Substitutions in a minibinder against a Uma2 family endonuclease

Target, a Uma2 family endonuclease from Phaeodactylibacter sp.: MTSLSETVLDLYRWTVEDYHRLGKTGILGEDSRVELLNGQIVQMSPIGNLHAACVDLLGDLFRELLGKSVIIRVQNPVVLNVHSEPEPDLAILKRKENFYADGHPRPEDIQLIVEVADTTLEKDRTVKKQLYASAGITEYWIINLPDQQVEQYLDPFGEDYRLAHTYKSGQAVESVLLGTVPVSTILPQGN

Starting binder, 64 residues: DIDEFFELLNEEGLDDEEREELLLLIRFIEQMSKFGDDENSRKMIKKAKERIREIVEERRRRRR

The predicted pose of the binder on its target:
């Protein structure tokens, strides 16, 4: 498996504009799960049962905690810069009357990004963390399903976050946006 | 062959939109052929090649 950073020097870097034009050709289709990361079109992993359950559970939780004060975008695009349009599992956005019908959310619209990791942990900890930090996304969570923990990143600086916290069952995430959120309310129970 | 696809950009009768679309499709095939070896990547490459053929055939119909 070739890392994205290893190939970037030799490859054409897609802009968001050209990525959208490519999409209009129909070749990416709605059945192709891709996203644009640092100018490279990459495939997203299949969604398993536990991953889907976690996304649904978080959607319910965030709606309960924040209500109509925000928009909760689920597995839909955000535009971070001219070369990046990821599709995070959840993004908590500032409220906007037209629900971003005039354009995908940009970094200043995003209050929290959550990635739910089952098989994608390395990408979420490296490529996506770097992307979100460099875009100035103030709070980023990885829900680490294999290890049953929440990894929280705060204080973006350059291509990294200066604060990193890991929370396990029995602990609570201390979120700037959400306040105290018990990990038990975040992790789905398999069975 | 990717070189053969790039030569299509020089065909007479293409408008600017067709030329731009061909270029995007060719770049996509080039990128995915280097690193996309899975079934989904092959499907997307196949679709891109089919779309290129459609653009060329549509232009040829206009010239008849």
């Amino acid at each position: 498996m070739t890392s994205l950073s290893e190939t970037v020097l030799d490859l054409y870097r897609w802009t968001v504009e050209d990525y959208h034009r490519l999409g209009k050709t129909g070749i990416l289709g709605e059945d192709s799960r891709v996203e644009l990361l640092n100018g490279q079109i990459v495939q997203m992993s299949p969604i398993g049962n536990l991953h889907a359950a976690c996304v649904d559970l978080l959607g319910d939780l965030f709606r309960e905690l924040l209500g109509k004060s925000v928009i909760i975008r689920v597995q839909n695009p955000v535009v971070l810069n001219v070369h990046s349009e990821p599709e995070p599992d959840l993004a908590i956005l500032k409220r906007k009357e037209n629900f971003y019908a005039d354009g995908h959310p940009r970094p200043e619209d995003i209050q929290l990004i959550v990635e739910v990791a089952d098989t994608t942990l390395e990408k979420d900890r490296t490529v996506k963390k770097q992307l979100y930090a460099s875009a100035g996304i103030t709070e980023y969570w990885i829900i680490n399903l294999p290890d049953q923990q929440v990894e929280q990143y705060l204080d973006p600086f350059g291509e990294d976050y200066r604060l990193a916290h890991t929370y396990k069952s029995g602990q609570a995430v201390e979120s700037v946006l959400l306040g105290t959120v018990p990990v038990s309310t975040i992790l789905p129970q398999g069975n | 062959d990717i070189d053969e696809f790039f030569e299509l950009l020089n065909e007479e009768g293409l408008d600017d939109e067709e030329r731009e679309e061909l270029l995007l499709l060719i770049r996509f095939i080039e990128q995915m052929s280097k690193f996309g070896d899975d079934e989904n990547s092959r499907k997307m490459i196949k679709k891109a090649k089919e779309r290129i053929r459609e653009i060329v055939e549509e232009r040829r119909r206009r010239r008849r």

The site centred on a hydrophobic patch formed by target Trp14, Leu22, Ile27, Leu28 and Ile41, with polar residues such as Asp18, Arg21, Thr25 and Gln43 around it. The binder's second helix lay across this patch, and its third helix reached target Ile27 and Gln43. All structures and binding effects were model predictions, and experiments might show something different. Each candidate was made from, and compared with, the working design, meaning the best one up to that point.

(1) E20T was predicted to be neutral and was not kept. Glutamate and threonine at this second-helix position both only grazed target Arg21, suggesting that the negative charge contributed little here.

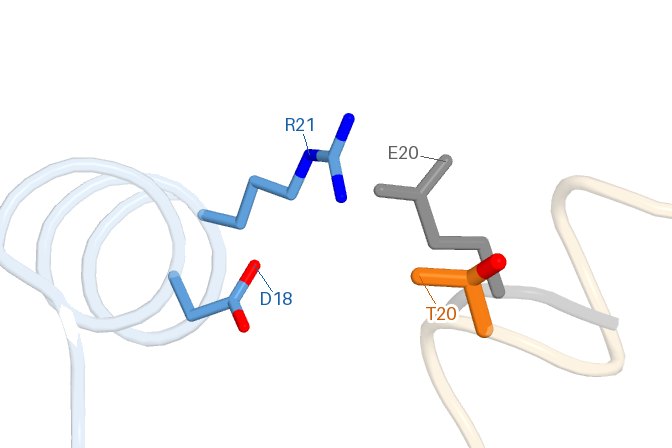
E20T near target Asp18 and Arg21, with the old side chain in gray, the new one in orange and target residues in blue. Only one of the repeated predictions is pictured each time, with dashes for its possible hydrogen bonds; the discussion ignores those that don't recur across predictions.

(2) L24A lowered computed binding and was discarded. Binder Leu24, in the second helix, had rested against target Trp14, Asp18 and Arg21. The candidate could not be placed reliably on the target, so its contacts were unknown, but alanine was probably too short to cover that surface.

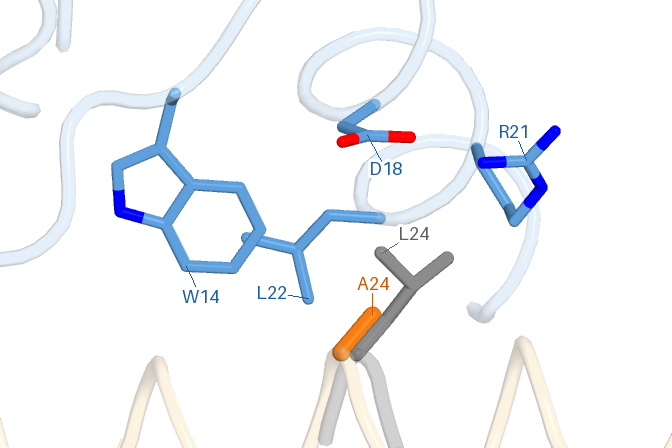
L24A with target Trp14, Asp18, Arg21 and Leu22.

(3) R51F ranked lower and was set aside. In the third helix, arginine had only brushed target Ile27, whereas phenylalanine lay against Thr25 and Ile27. Binder Phe35 gained contact with target Ile41, but binder Leu25 lost target Ile27. The ring may have displaced existing packing instead of adding to it.

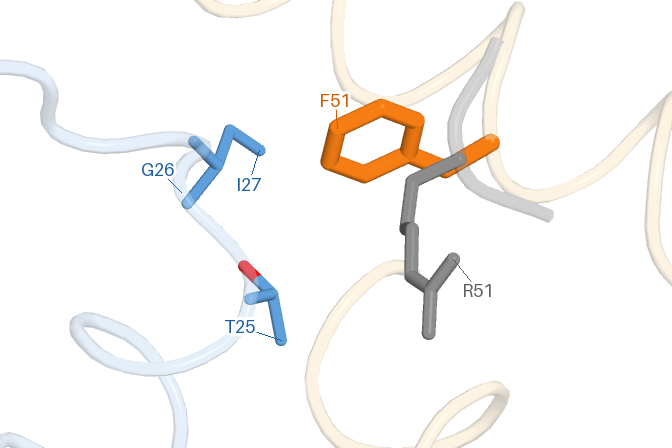
R51F beside target Thr25, Gly26 and Ile27.

(4) F35M left computed binding about the same and was not adopted. Phenylalanine, late in the second helix, had contacted target Leu11, while methionine just reached target Ile41. Binder Arg27 also lost contact with target Trp14. An aromatic ring at position 35 appeared dispensable.

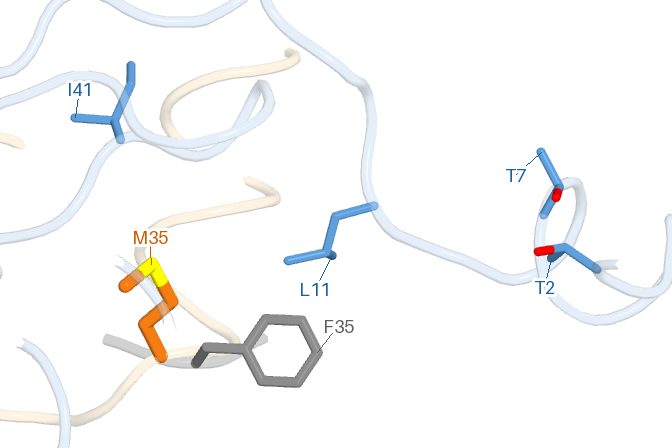
F35M with target Thr2, Thr7, Leu11 and Ile41.

(5) E20R+L24M+Q31K was predicted to be strongly deleterious and was dropped. Binder Glu20 had grazed target Arg21, binder Leu24 had covered target Trp14, Asp18 and Arg21, and binder Gln31 had hydrogen-bonded to target Trp14 and Gln40. No dependable arrangement emerged for the new complex. Lost hydrogen bonds, altered packing and repulsion from target Arg21 were all plausible causes, but they could not be separated.

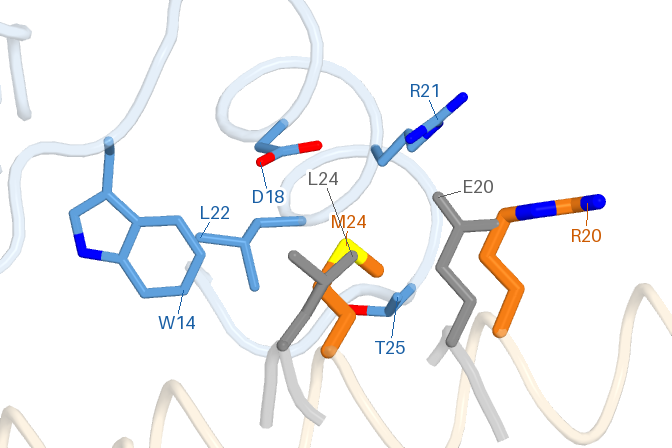
L24M and E20R with target Trp14, Asp18, Arg21, Leu22 and Thr25.

(6) R27Y+F35Q+N40R strengthened the modelled interaction and became the working design. Binder Tyr27 kept arginine's contacts with target Tyr12 and Trp14 and added Leu9. At binder position 35, a hydrogen bond to the backbone of target Ile41 replaced packing against Leu11. In the third helix, binder Arg40 retained a hydrogen bond to target Gln43 and added others to the backbone of Ser32 and Met44, despite lying near the like-charged Arg33. Binder Ile2 and Phe6 also engaged target Leu9, although some packing against target Thr25 and Ile27 was lost. Broader nonpolar coverage and backbone bonding may both have helped, but no substitution could be credited alone.

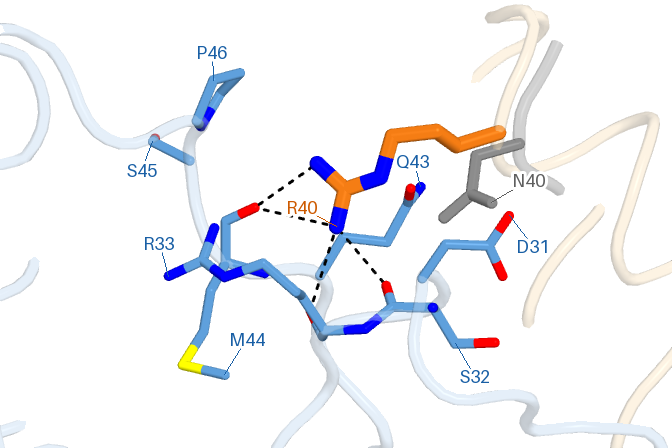
N40R among target residues including Ser32, Arg33, Gln43 and Met44.

(7) E21H+F28L+R40V ranked far lower and was rejected. Binder His21 touched target Thr25, as glutamate had. Leucine at binder position 28 kept target Leu22 and Ile27 but missed Trp14, Leu28 and Ile41, which phenylalanine had reached. Binder Val40 lay against target Gln43 without arginine's hydrogen bonds, and binder Gln31 and Asp38 lost bonds to target Gln40 and Gln43, respectively. An underfilled hydrophobic patch and the lost polar contacts were both likely contributors.

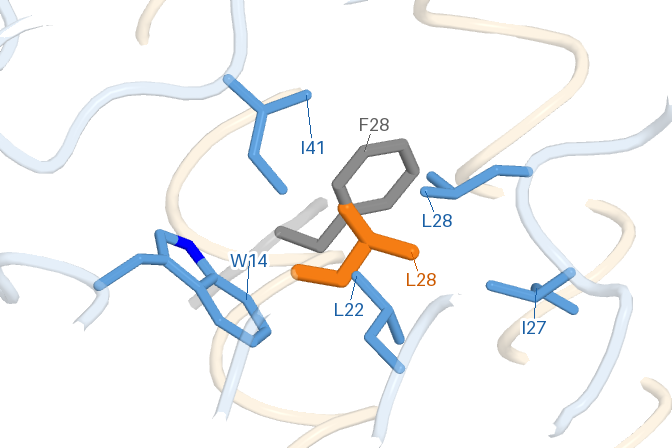
F28L with target Trp14, Leu22, Ile27, Leu28 and Ile41.

(8) D3R had little predicted effect and was not retained. Aspartate in the first helix had hydrogen-bonded to target Ser5, whereas arginine only skimmed target Ser3. That bond apparently mattered little.

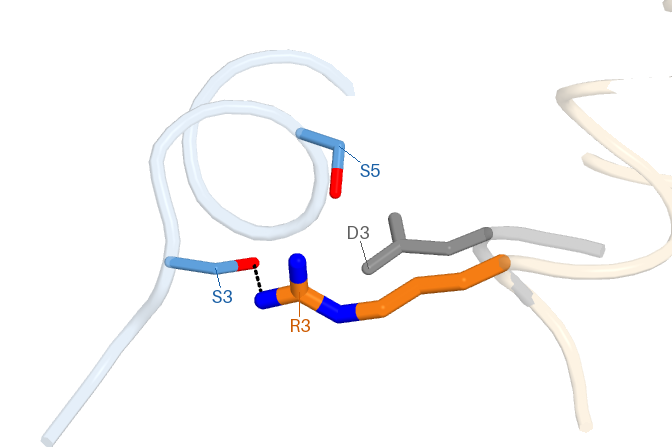
D3R near target Ser3 and Ser5.

(9) E21I raised computed binding and was carried forward. This second-helix position exchanged contact with target Thr25 for contact with target Arg21, against which binder Glu20 no longer packed. Isoleucine may have suited the aliphatic stretch of the arginine side chain, which offers nonpolar surface despite its charged tip.

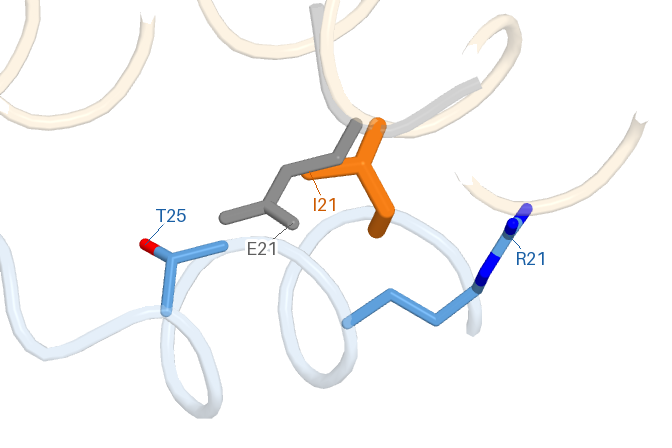
E21I beside target Arg21 and Thr25.

(10) F6I was predicted to be beneficial and joined the working design. Phenylalanine in the first helix had lain against target Ser5 and Leu9, while isoleucine met Leu4. Binder Gln31 gained a hydrogen bond to the backbone of target Leu9, and binder Ala48 regained target Ile27. A better fit to the target's N-terminal segment may have outweighed a new like-charge approach between binder Glu30 and target Glu6.

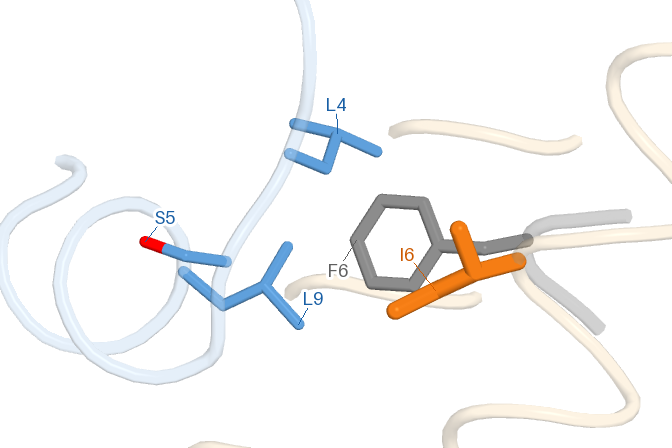
F6I with target Leu4, Ser5 and Leu9.

(11) K47R ranked level with the working design and was not kept. Arginine preserved lysine's third-helix contact with target Ile27, adding a hydrogen bond to its backbone and a salt bridge with target Asp31. Binder Arg40 also regained contact with target Gln43. These additions did not explain the neutral result, although the cost of shedding water can offset new polar bonds.

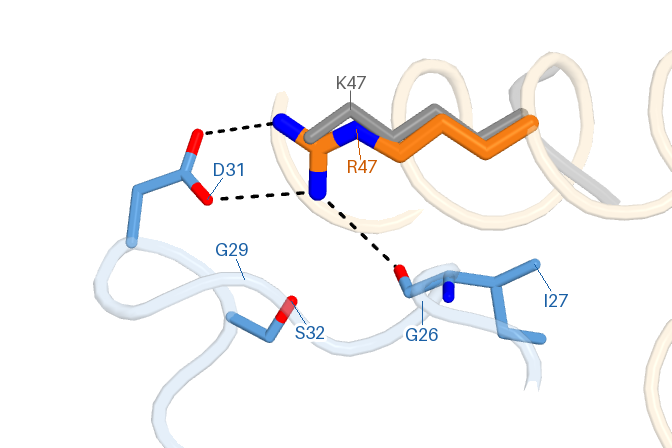
K47R near target Gly26, Ile27, Gly29, Asp31 and Ser32.

(12) R40Y made the modelled interaction much weaker and was discarded. Arginine had hydrogen-bonded to the backbone of target Ser32 and Met44, whereas tyrosine merely leaned on Gln43. Binder Gln31 switched its backbone partner from target Leu9 to Ile41, and binder Ile21 lost target Arg21. Arginine's reach and multiple donors therefore seemed important, consistent with the earlier candidate containing R40V.

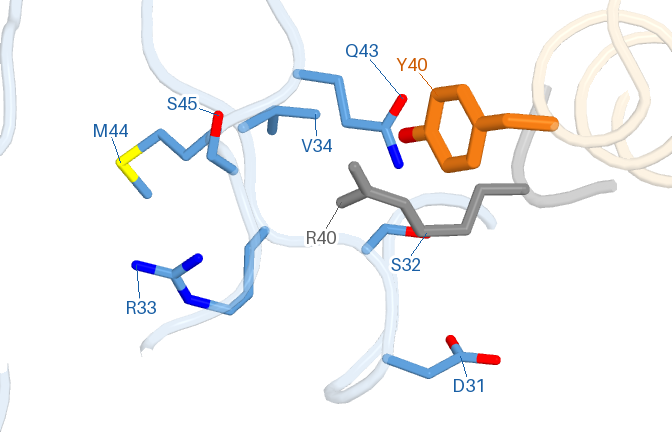
R40Y among target residues including Ser32, Arg33, Gln43 and Met44.

(13) A48M was expected to give a much weaker binder and was rejected. Alanine in the third helix had touched target Ile27, and methionine reached Leu28 as well. However, binder Phe28 lost target Ile27, binder Ile26 lost target Leu9, and binder Gln31 shifted from target Leu9 to Gln40 and Ile41. The larger side chain probably crowded a tight spot and shifted the interface.

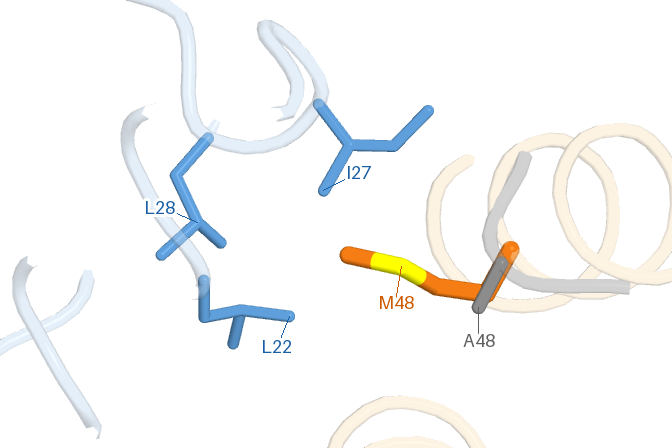
A48M with target Leu22, Ile27 and Leu28.

(14) L23G sent computed binding sharply down and was dropped. Leucine in the second helix had contacted target Leu4, while glycine made no lasting contact. Binder Ile6 also lost target Leu4, and binder Glu20 replaced Ile21 against target Arg21. Glycine likely broke up a hydrophobic cluster and may also have destabilized the helix.

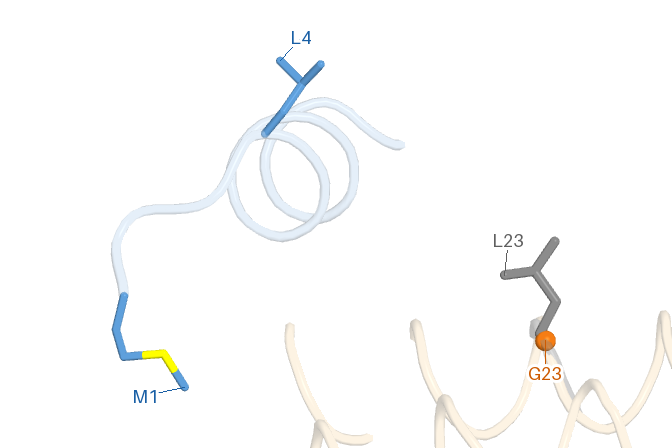
L23G near target Met1 and Leu4.

(15) I2V was predicted to be neutral and was not adopted. Isoleucine in the first helix had made only glancing contact with target Glu6 and Leu9, and valine still grazed Leu9, so there was presumably little to lose.

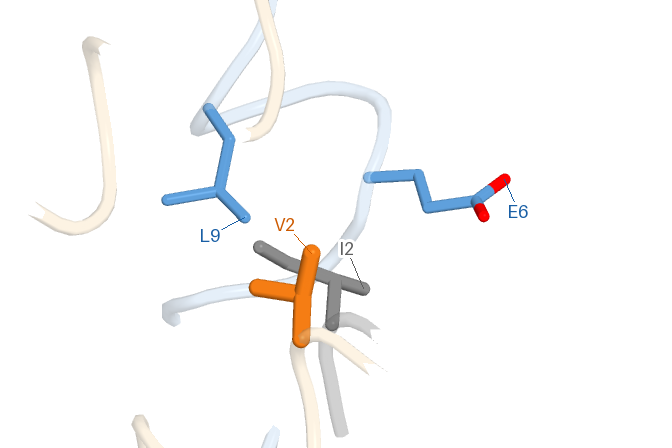
I2V beside target Glu6 and Leu9.

(16) S41Q left the modelled interaction essentially unchanged and was not retained. Serine in the third helix had hydrogen-bonded to target Gln43, which glutamine scarcely reached. Binder Asp38 lost its bond to the same residue, suggesting that neither bond was essential.

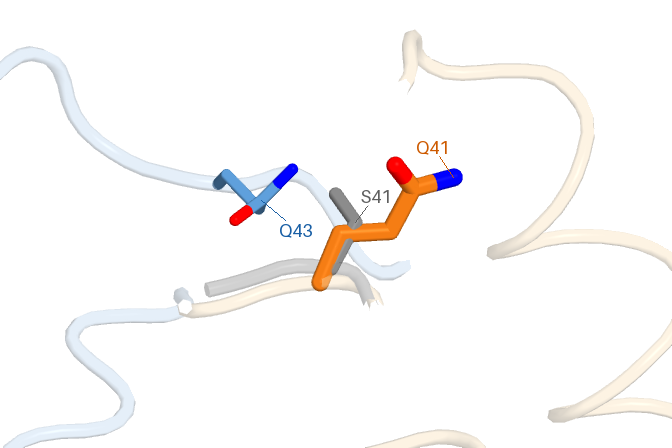
S41Q with target Gln43.

The best design overall was candidate 10, which carried F6I+E21I+R27Y+F35Q+N40R. It ranked far higher than the starting binder, and its interface was predicted with confidence.

Final binder: DIDEFIELLNEEGLDDEEREILLLLIYFIEQMSKQGDDERSRKMIKKAKERIREIVEERRRRRR

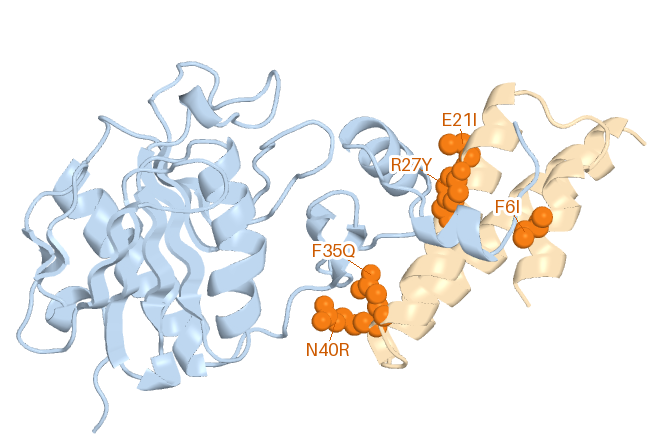
The final complex, with the target in pale blue, the binder in pale orange and side chains that differ from the start as orange spheres.

For this target, the predictions favored a hydrophobic second-helix face, with binder Leu24 and Phe28 on the patch around target Trp14, binder Leu23 joining Ile6 against target Leu4, and binder Ile21 along target Arg21. They also favored side chains that hydrogen-bonded to the target backbone, most clearly binder Arg40, along with Gln31 and Gln35. Support for binder Tyr27, Phe28, Gln31 and Gln35 came only from contacts and combined substitutions. Binder positions 2, 3, 20, 41 and 47 tolerated the single substitutions tried, without predicted gain. The predictions argued against truncating binder Leu23 or Leu24, replacing Arg40 with a side chain that only packs, or placing large hydrophobic residues at binder positions 48 and 51, beside target Ile27.